Side-chain changes in a minibinder against a Stappiaceae response regulator

The target was a response regulator from Stappiaceae.

Target sequence: MQRMNVLIVDDDEDDVFLMCSAIDSRVGNYPFPISRKVAHDGIAGIEIAKSLVGTDAAPDLMLLDLNMPRLDGLGVLSKVRETPELRHLPIVVITTASDPDTHERATALGANAVVTKPRSAAAFDRIIDEVFDTWLV

Starting binder sequence: MKLLTLKKMVKTLNDPKKREKLRKNYKKRAKIVKKYLPDIPPEELPNVFPFEFKGKVKFAYLKPNGKFKLYIKERIRAVLKSQ

Folding the sequences together gives this model.
């Protein structure tokens, strides 16, 4: 059975809950199993991704918040893109930051897409559908 | 050429006998694969499987360990370069 793996890197437990809820409500729409893991800061996110390379649990998509302690999401982007075994991992930034300069900086550092976090569960469902259709399939 | 849908591609690639038959019959899909991956090494053509998803051409890649992943074409290029 082909499995696709999503790594969420986000320190906000409420946003993680909303993202996981959206993912869980949408995974039945795909003809393959989708697994998810959560890292609650950028350093942990990189360490988890590196540790799983070459295994069946290696990430196929990262959902990344920008505002995190120790190593922020822009730092995660830079580090992932300079790490050879992770360099081509699709990364979608999902962040509270809505200003164009922040979105442009994330894109310049290698984000595949940048999305402002929505305010409703229904909007999260739609964002997850679009992200999975584009970057996980 | 008519591409398999996502559902049919996943079902085919999960069946070892159907997967190997599809892999060996790669010449029918070679023109489409080369359109999107023009620098693909010829020996990798059997391992790249185009399919249709929501009006777009998407790709599965069969890894040397016999498992497959759905990869965007940029990731396939990177994997093929590292080999």
């Amino acid at each position: 059975m082909q499995r696709m793996n999503v790594l969420i890197v986000d320190d906000d437990e409420d946003d993680v809950f909303l993202m996981c809820s959206a993912i869980d409500s949408r995974v039945g729409n795909y003809p393959f199993p989708i697994s998810r893991k959560v890292a609650h800061d950028g350093i942990a996110g990189i360490e988890i991704a590196k540790s799983l390379v070459g295994t069946d649990a290696a990430p196929d998509l990262m959902l990344l918040d920008l505002n995190m302690p120790r190593l922020d999401g822009l730092g995660v982007l830079s580090k992932v893109r300079e790490t050879p075994e992770l360099r081509h991992l699709p990364i979608v930034v999902i962040t509270t930051a809505s200003d164009p300069d922040t979105h442009e900086r994330a894109t310049a550092l290698g984000a595949n897409a940048v999305v402002t976090k929505p305010r409703s569960a229904a909007a999260f469902d739609r964002i997850i559908d679009e992200v999975f259709d584009t970057w996980l399939v | 050429m008519k591409l398999l849908t996502l559902k049919k591609m996943v079902k085919t690639l999960n069946d070892p006998k159907k997967r190997e038959k599809l892999r060996k019959n790669y010449k029918k899909r070679a023109k489409i694969v080369k359109k999107y991956l023009p620098d693909i090494p010829p020996e990798e053509l059997p391992n790249v499987f185009p399919f249709e998803f929501k009006g777009k051409v998407k790709f599965a890649y069969l890894k040397p360990n016999g498992k497959f992943k759905l990869y965007i074409k940029e990731r396939i290029r990177a994997v093929l370069k590292s080999q």

All structures here were modelled rather than measured, so every effect on binding should be read as a prediction.

1. The first step combined K58M and F68Q in the binder. K58, on strand 2, had hydrogen-bonded to the backbone of target D133, T134 and V137, while F68, on strand 3, had rested against target Q2. The pair was predicted to be severely damaging, and the starting design remained the running best. No reliable binding pose emerged. Methionine cannot donate lysine's hydrogen bonds, a plausible cause, although F68Q may have contributed.

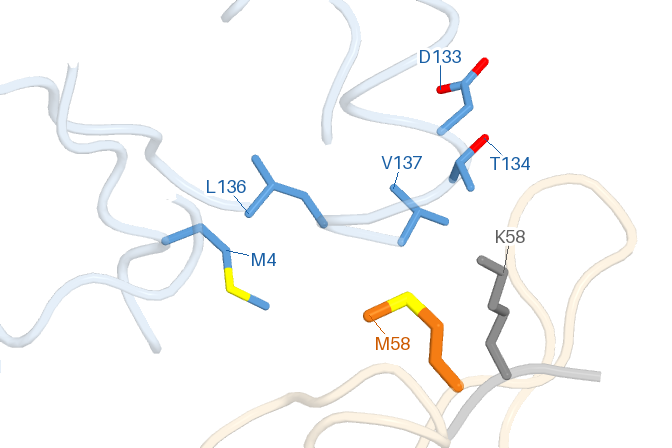
K58M near target M4, D133, T134, L136 and V137, with the old side chain in gray, the new one in orange and target residues in blue. Dashes in these pictures mark polar contacts in a single prediction; the description keeps to bonds found in a majority of the models.

2. V10A shortened a helix 1 residue that had touched target P31, and K54R replaced a loop lysine salt-bridged to target D133. Together they were predicted to be strongly damaging. Both new residues kept those contacts, but binder L6 lost target V137. The smaller alanine may have loosened the seating of helix 1, though the contacts explain little of so large an effect.

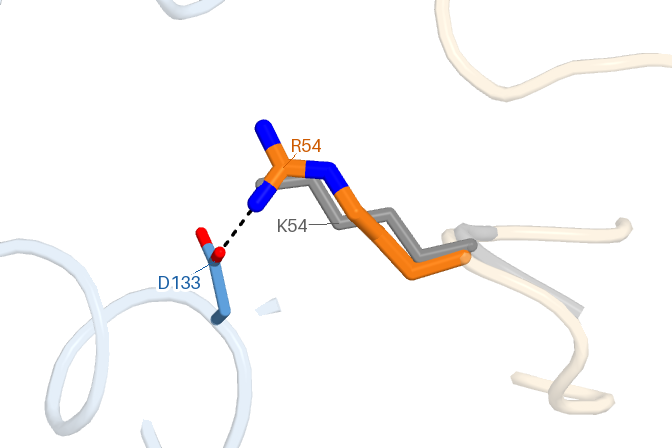
K54R beside target D133.

3. F53I and K69R came next. On strand 1, F53 had lain against target D133 and V137; on strand 3, K69 had formed a salt bridge with target D60 and a hydrogen bond to the backbone of target R3. The changes were predicted to be highly damaging, and the binder could not be placed with confidence. Both preserved chemical class, which suggests that shape mattered at one or both sites.

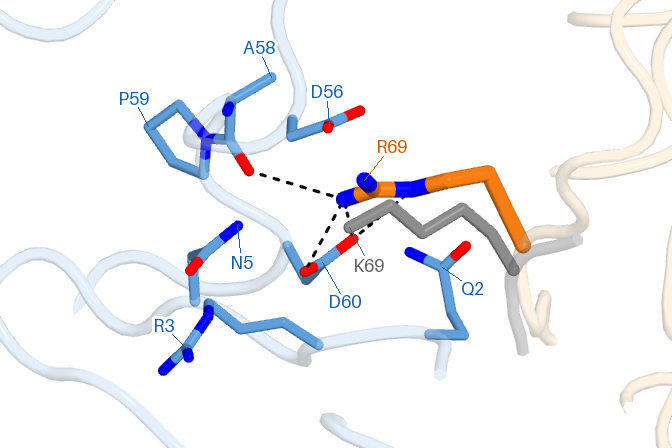
K69R among target Q2, R3, D56, P59 and D60.

4. L6E altered a helix 1 leucine nestled against target P31, F32 and V137, while F53P removed the ring that met target D133 and V137. This combination was predicted to be severely damaging. It yielded no dependable pose. A carboxylate is costly to bury in a nonpolar patch, and proline interrupts a strand's hydrogen bonding, so either could have been responsible.

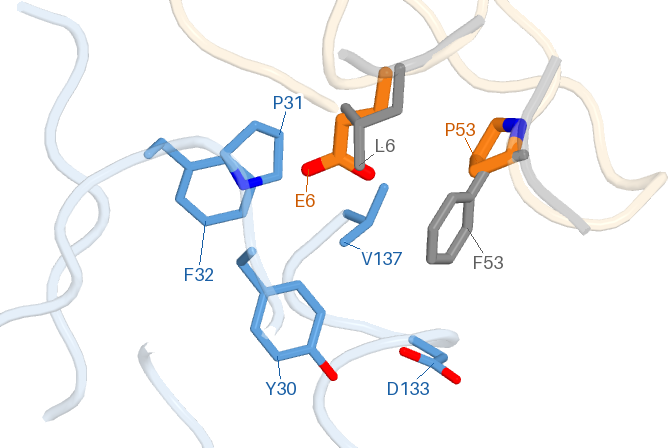
L6E and F53P laid onto the earlier design's pose, with target Y30, P31, F32, D133 and V137.

5. L6F enlarged the residue facing target P31, F32 and V137, and F68Y added a hydroxyl to the ring beside target Q2. The predicted effect was strongly damaging. F6 no longer touched target F32, while Y68 met target M1 and made a backbone-to-backbone hydrogen bond with Q2. Binder K67 also lost its salt bridge to target D56. The rigid ring at position 6 may have fitted poorly and shifted the binder.

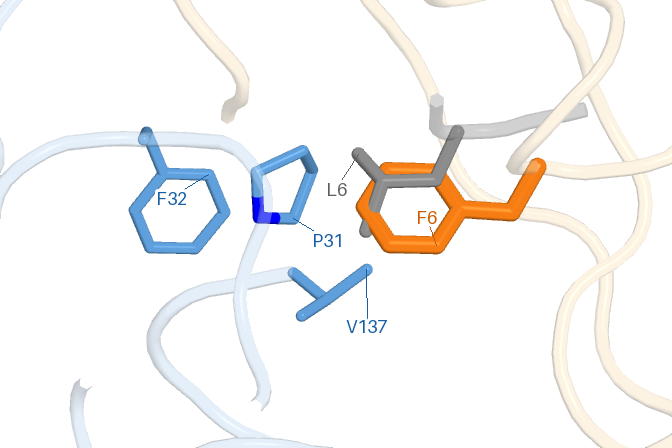
L6F with target P31, F32 and V137.

6. N14D changed a helix 1 residue in contact with target M1, and Y71P a strand 3 residue that only grazed target D60. The step was predicted to be damaging. D14 hydrogen-bonded to the backbone of target Q2, P71 made no lasting contact, and binder R75 reached target H88 but lost its salt bridge to D60. Proline may have distorted the strand leading toward R75.

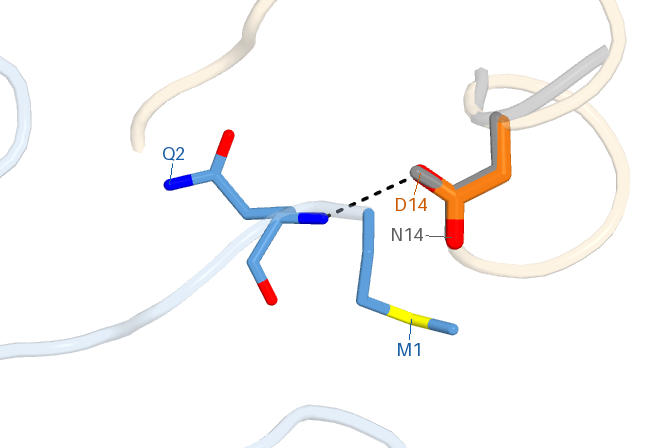
N14D next to target M1 and Q2.

7. N14R replaced the same neighbour of target M1, together with A78E on helix 5, where alanine had touched target H88. These changes were predicted to be damaging. Yet R14 hydrogen-bonded to the backbone of target P31, and E78 gained a salt bridge with target R87 and a hydrogen bond to H88. The added polar contacts may not have repaid the cost of stripping water from charged groups.

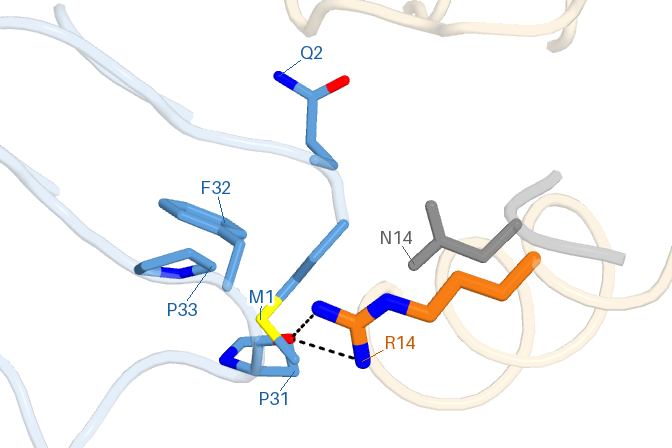
N14R with target M1, Q2, P31, F32 and P33.

8. F53L exchanged the ring against target D133 and V137 for a branched chain, and K67A removed a strand 3 lysine salt-bridged to target D56. The result was predicted to be very damaging. L53 kept both neighbours, A67 touched target Q2 instead of D56, and binder L70 lost target V137. Two smaller side chains probably left the interface less well filled.

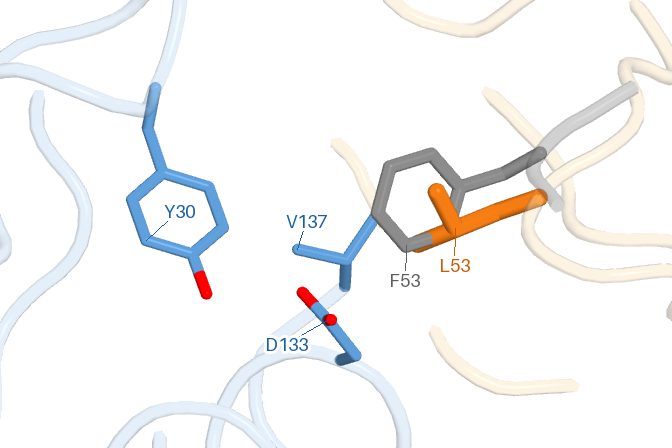
F53L beside target Y30, D133 and V137.

9. K63R changed a strand 2 residue with no persistent target contact, and F68Y again modified the ring against target Q2. The pair was predicted to be advantageous and entered the running best. R63 still made no steady contact, whereas Y68 stayed against Q2 and hydrogen-bonded to it through its own backbone. That bond may have helped, though neither change was tested alone. The outcome also pointed to L6F as the likelier liability in step 5.

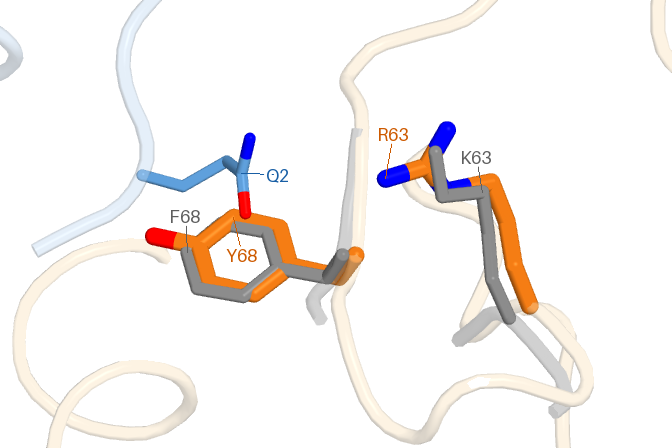
F68Y and K63R, shown with target Q2.

10. V10Y enlarged the residue touching target P31, and K58R replaced the lysine bonded to the backbone of target D133, T134 and V137. Against the new running best, this was predicted to be strongly damaging. R58 kept those bonds, and Y10 added target F32 and a hydrogen bond to the P31 backbone, but binder L70 lost target V137. The extra bulk may have wedged the nonpolar surfaces apart.

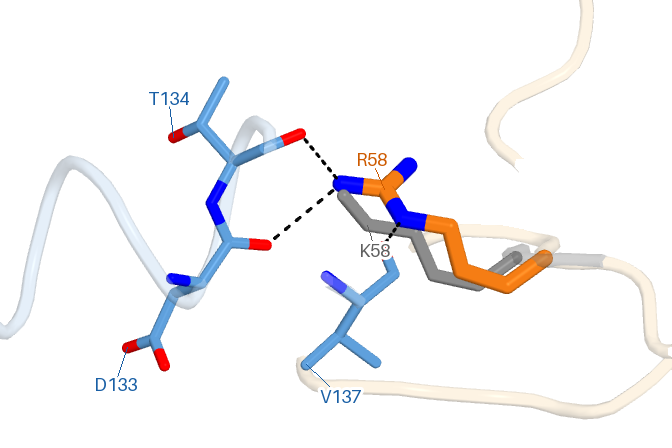
K58R with target D133, T134 and V137.

11. L6K placed a charge where leucine had met target P31, F32 and V137, and K58W placed an indole where lysine had bonded to the target backbone at D133, T134 and V137. The predicted effect was severely damaging, with no credible pose. The nonpolar patch probably disfavoured charge of either sign, and tryptophan could hardly reproduce the several bonds of a compact ammonium group.

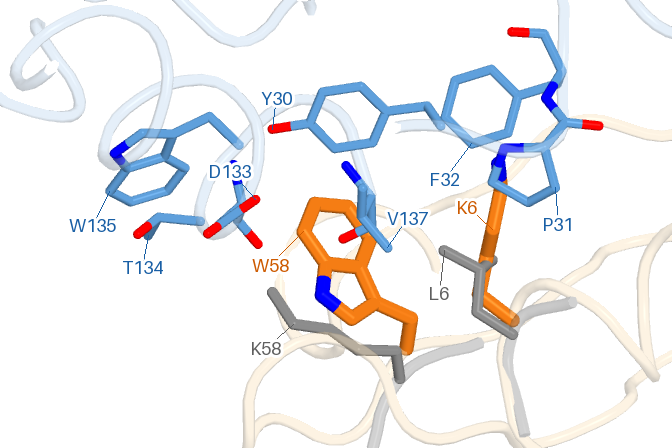
K58W and L6K laid onto the earlier design's pose, with target P31, F32, D133, T134, W135 and V137.

12. N14S shortened a residue that by then only brushed target M1 and Q2, and I76L changed a helix 5 residue without steady target contact. Predicted to be advantageous, both changes were carried forward. S14 only skimmed M1 and L76 stayed out of the interface, while binder R75 gained contact with target H88. Direct contacts did not explain the gain; helix 5 may have settled more favourably.

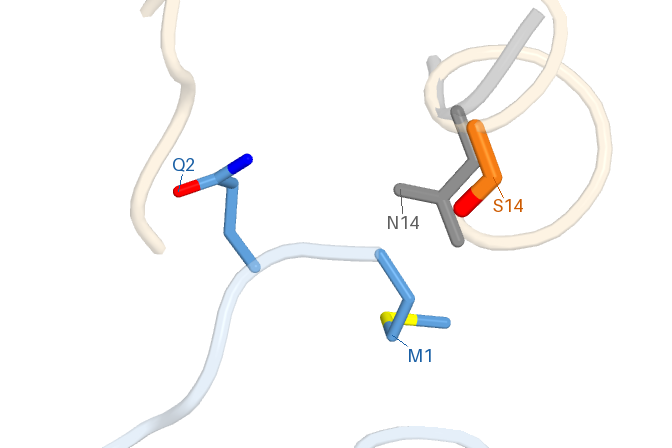
N14S near target M1 and Q2.

13. K54E reversed the charge paired with target D133, and K58R again replaced the hydrogen-bond donor to the backbone of target D133, T134 and V137. The combination was predicted to be highly damaging. No trustworthy pose was found. E54 would be expected to repel D133, although arginine at position 58 had now appeared in two damaging pairs and may have shared the blame.

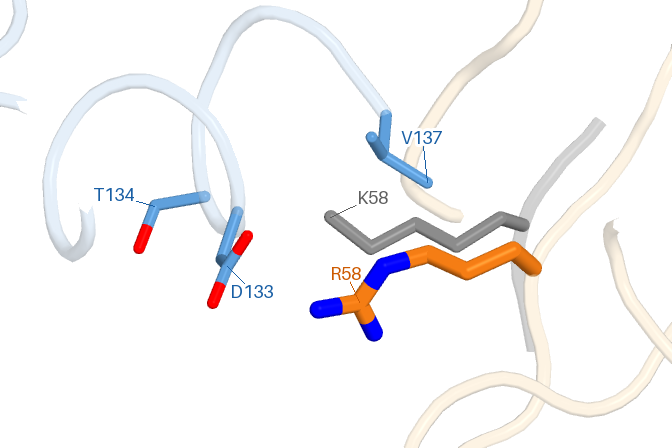
K58R alongside target D133, T134 and V137.

14. F51W enlarged a strand 1 ring resting on target V137, and E74D shortened a helix 5 residue with no stable target contact. This step was predicted to be strongly damaging. W51 still met V137 and D74 grazed target H88, but binder K54, K67 and K69 lost their close packing with target D133, D56 and D60, respectively. Such scattered losses suggest that the larger ring may have tilted the binder.

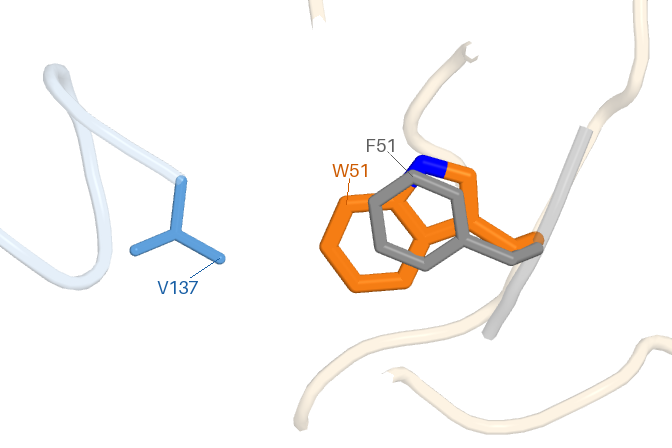
F51W beside target V137.

15. K54Y and K58E replaced two lysines, the first paired with target D133 and the second bonded to the backbone of target D133, T134 and V137. They were predicted to be severely damaging and left the pose uncertain. The end of the target's last helix presents an aspartate and backbone carbonyls, so trading two positive charges for a ring and an acid was probably unfavourable.

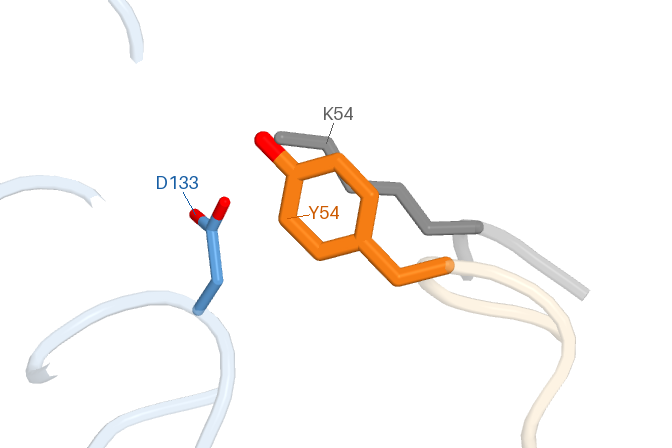
K54Y laid onto the earlier design's pose, with target D133.

16. K58I put a nonpolar residue in place of that same donor to the target backbone, while R63Q changed a residue in faint contact with target Q2 and D56. In prediction the pair was very damaging, and no well-defined complex formed. Because position 63 touched so little, the loss of K58's hydrogen bonds was the likelier cause.

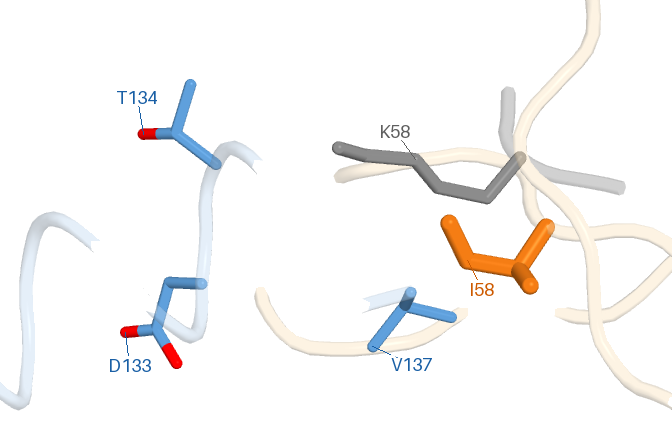
K58I with target D133, T134 and V137.

17. K67L replaced a lysine that lay against target Q2 and D56 and formed a salt bridge with the latter; I72T changed a loop residue touching target P90 and W135. The changes were predicted to be advantageous and joined the running best. L67 kept both neighbours without the salt bridge, and T72 made no steady contact. Binder N65 gained a hydrogen bond to the backbone of target G54 and binder Y68 reached target M4, although binder K69 and L70 shed some contacts. Strand 3 may have reseated, through either change or both.

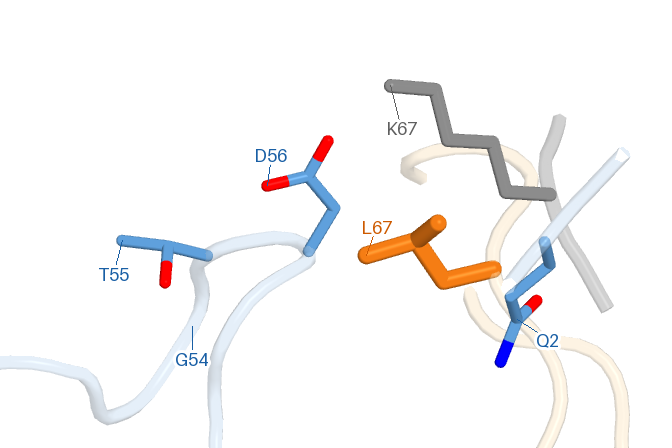
K67L among target Q2, G54, T55 and D56.

18. L6M and L67Q replaced two leucines, one against target P31, F32 and V137 and the other against target Q2 and D56. The outcome was predicted to be strongly damaging. M6 lost F32, Q67 merely brushed target M1, and binder V10 parted from target M1 and F32. Leucine's branched, nonpolar shape probably suited one or both sites better than these more flexible chains.

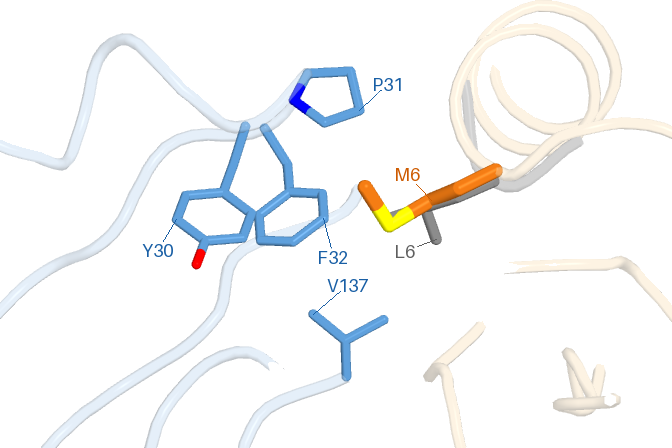
L6M with target Y30, P31, F32 and V137.

19. V10K introduced a charge where valine had touched target M1, P31 and F32, and L67R another where leucine had met target Q2 and D56. The pair was predicted to be severely damaging, so the running best stood. The binder had no convincing placement. Since position 67 had earlier accommodated a positive charge, lysine in the nonpolar patch was the more probable cause.

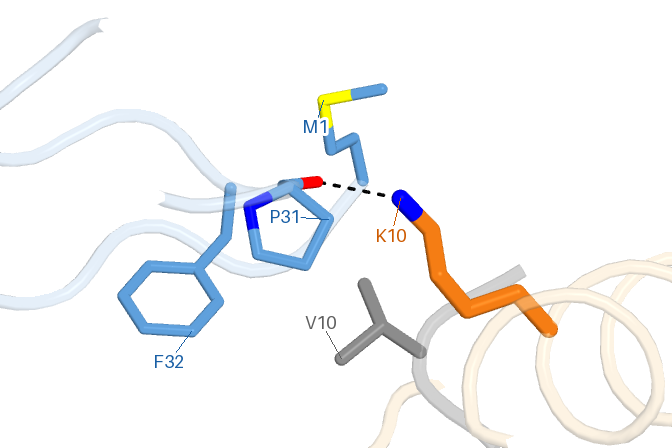
V10K beside target M1, P31 and F32.

The best design overall came from step 17 and carried N14S, K63R, K67L, F68Y, I72T and I76L. Together these changes were predicted to be strongly advantageous relative to the start, and the interface was modelled with confidence.

Final binder sequence: MKLLTLKKMVKTLSDPKKREKLRKNYKKRAKIVKKYLPDIPPEELPNVFPFEFKGKVKFAYLRPNGLYKLYTKERLRAVLKSQ

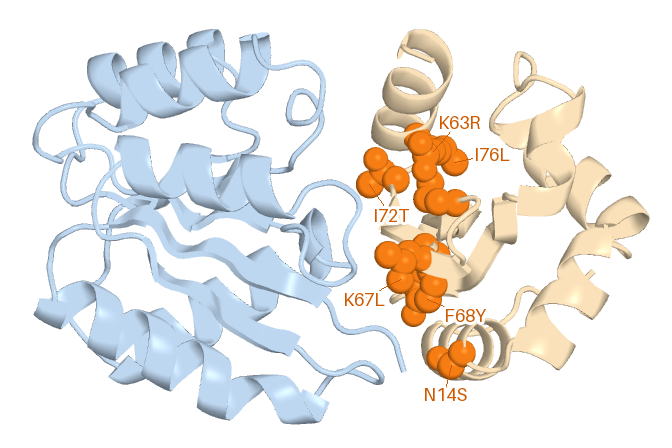
The final complex, with the target in pale blue, the binder in pale orange and side chains that differ from the start as orange spheres.

Because changes always came in pairs, preferences at single positions remain inferences. The predictions favoured closely fitted nonpolar side chains over target M4, P31, F32 and V137, supplied by binder L6, V10, F51, F53 and L70. At the end of the target's last helix they favoured two binder lysines, K54 to pair with D133 and K58 to bond to the backbone; every pair that replaced K58, even with arginine, fared much worse. Along strand 3 they favoured L67 against target Q2 and D56, Y68 against target Q2 and M4, and K69 paired with target D60, with a small serine at binder position 14 on the rim. They disfavoured charge or altered bulk in the nonpolar patch, acids at binder positions 54 and 58, and proline in the strands, and they did not reliably reward extra polar contacts at the edge.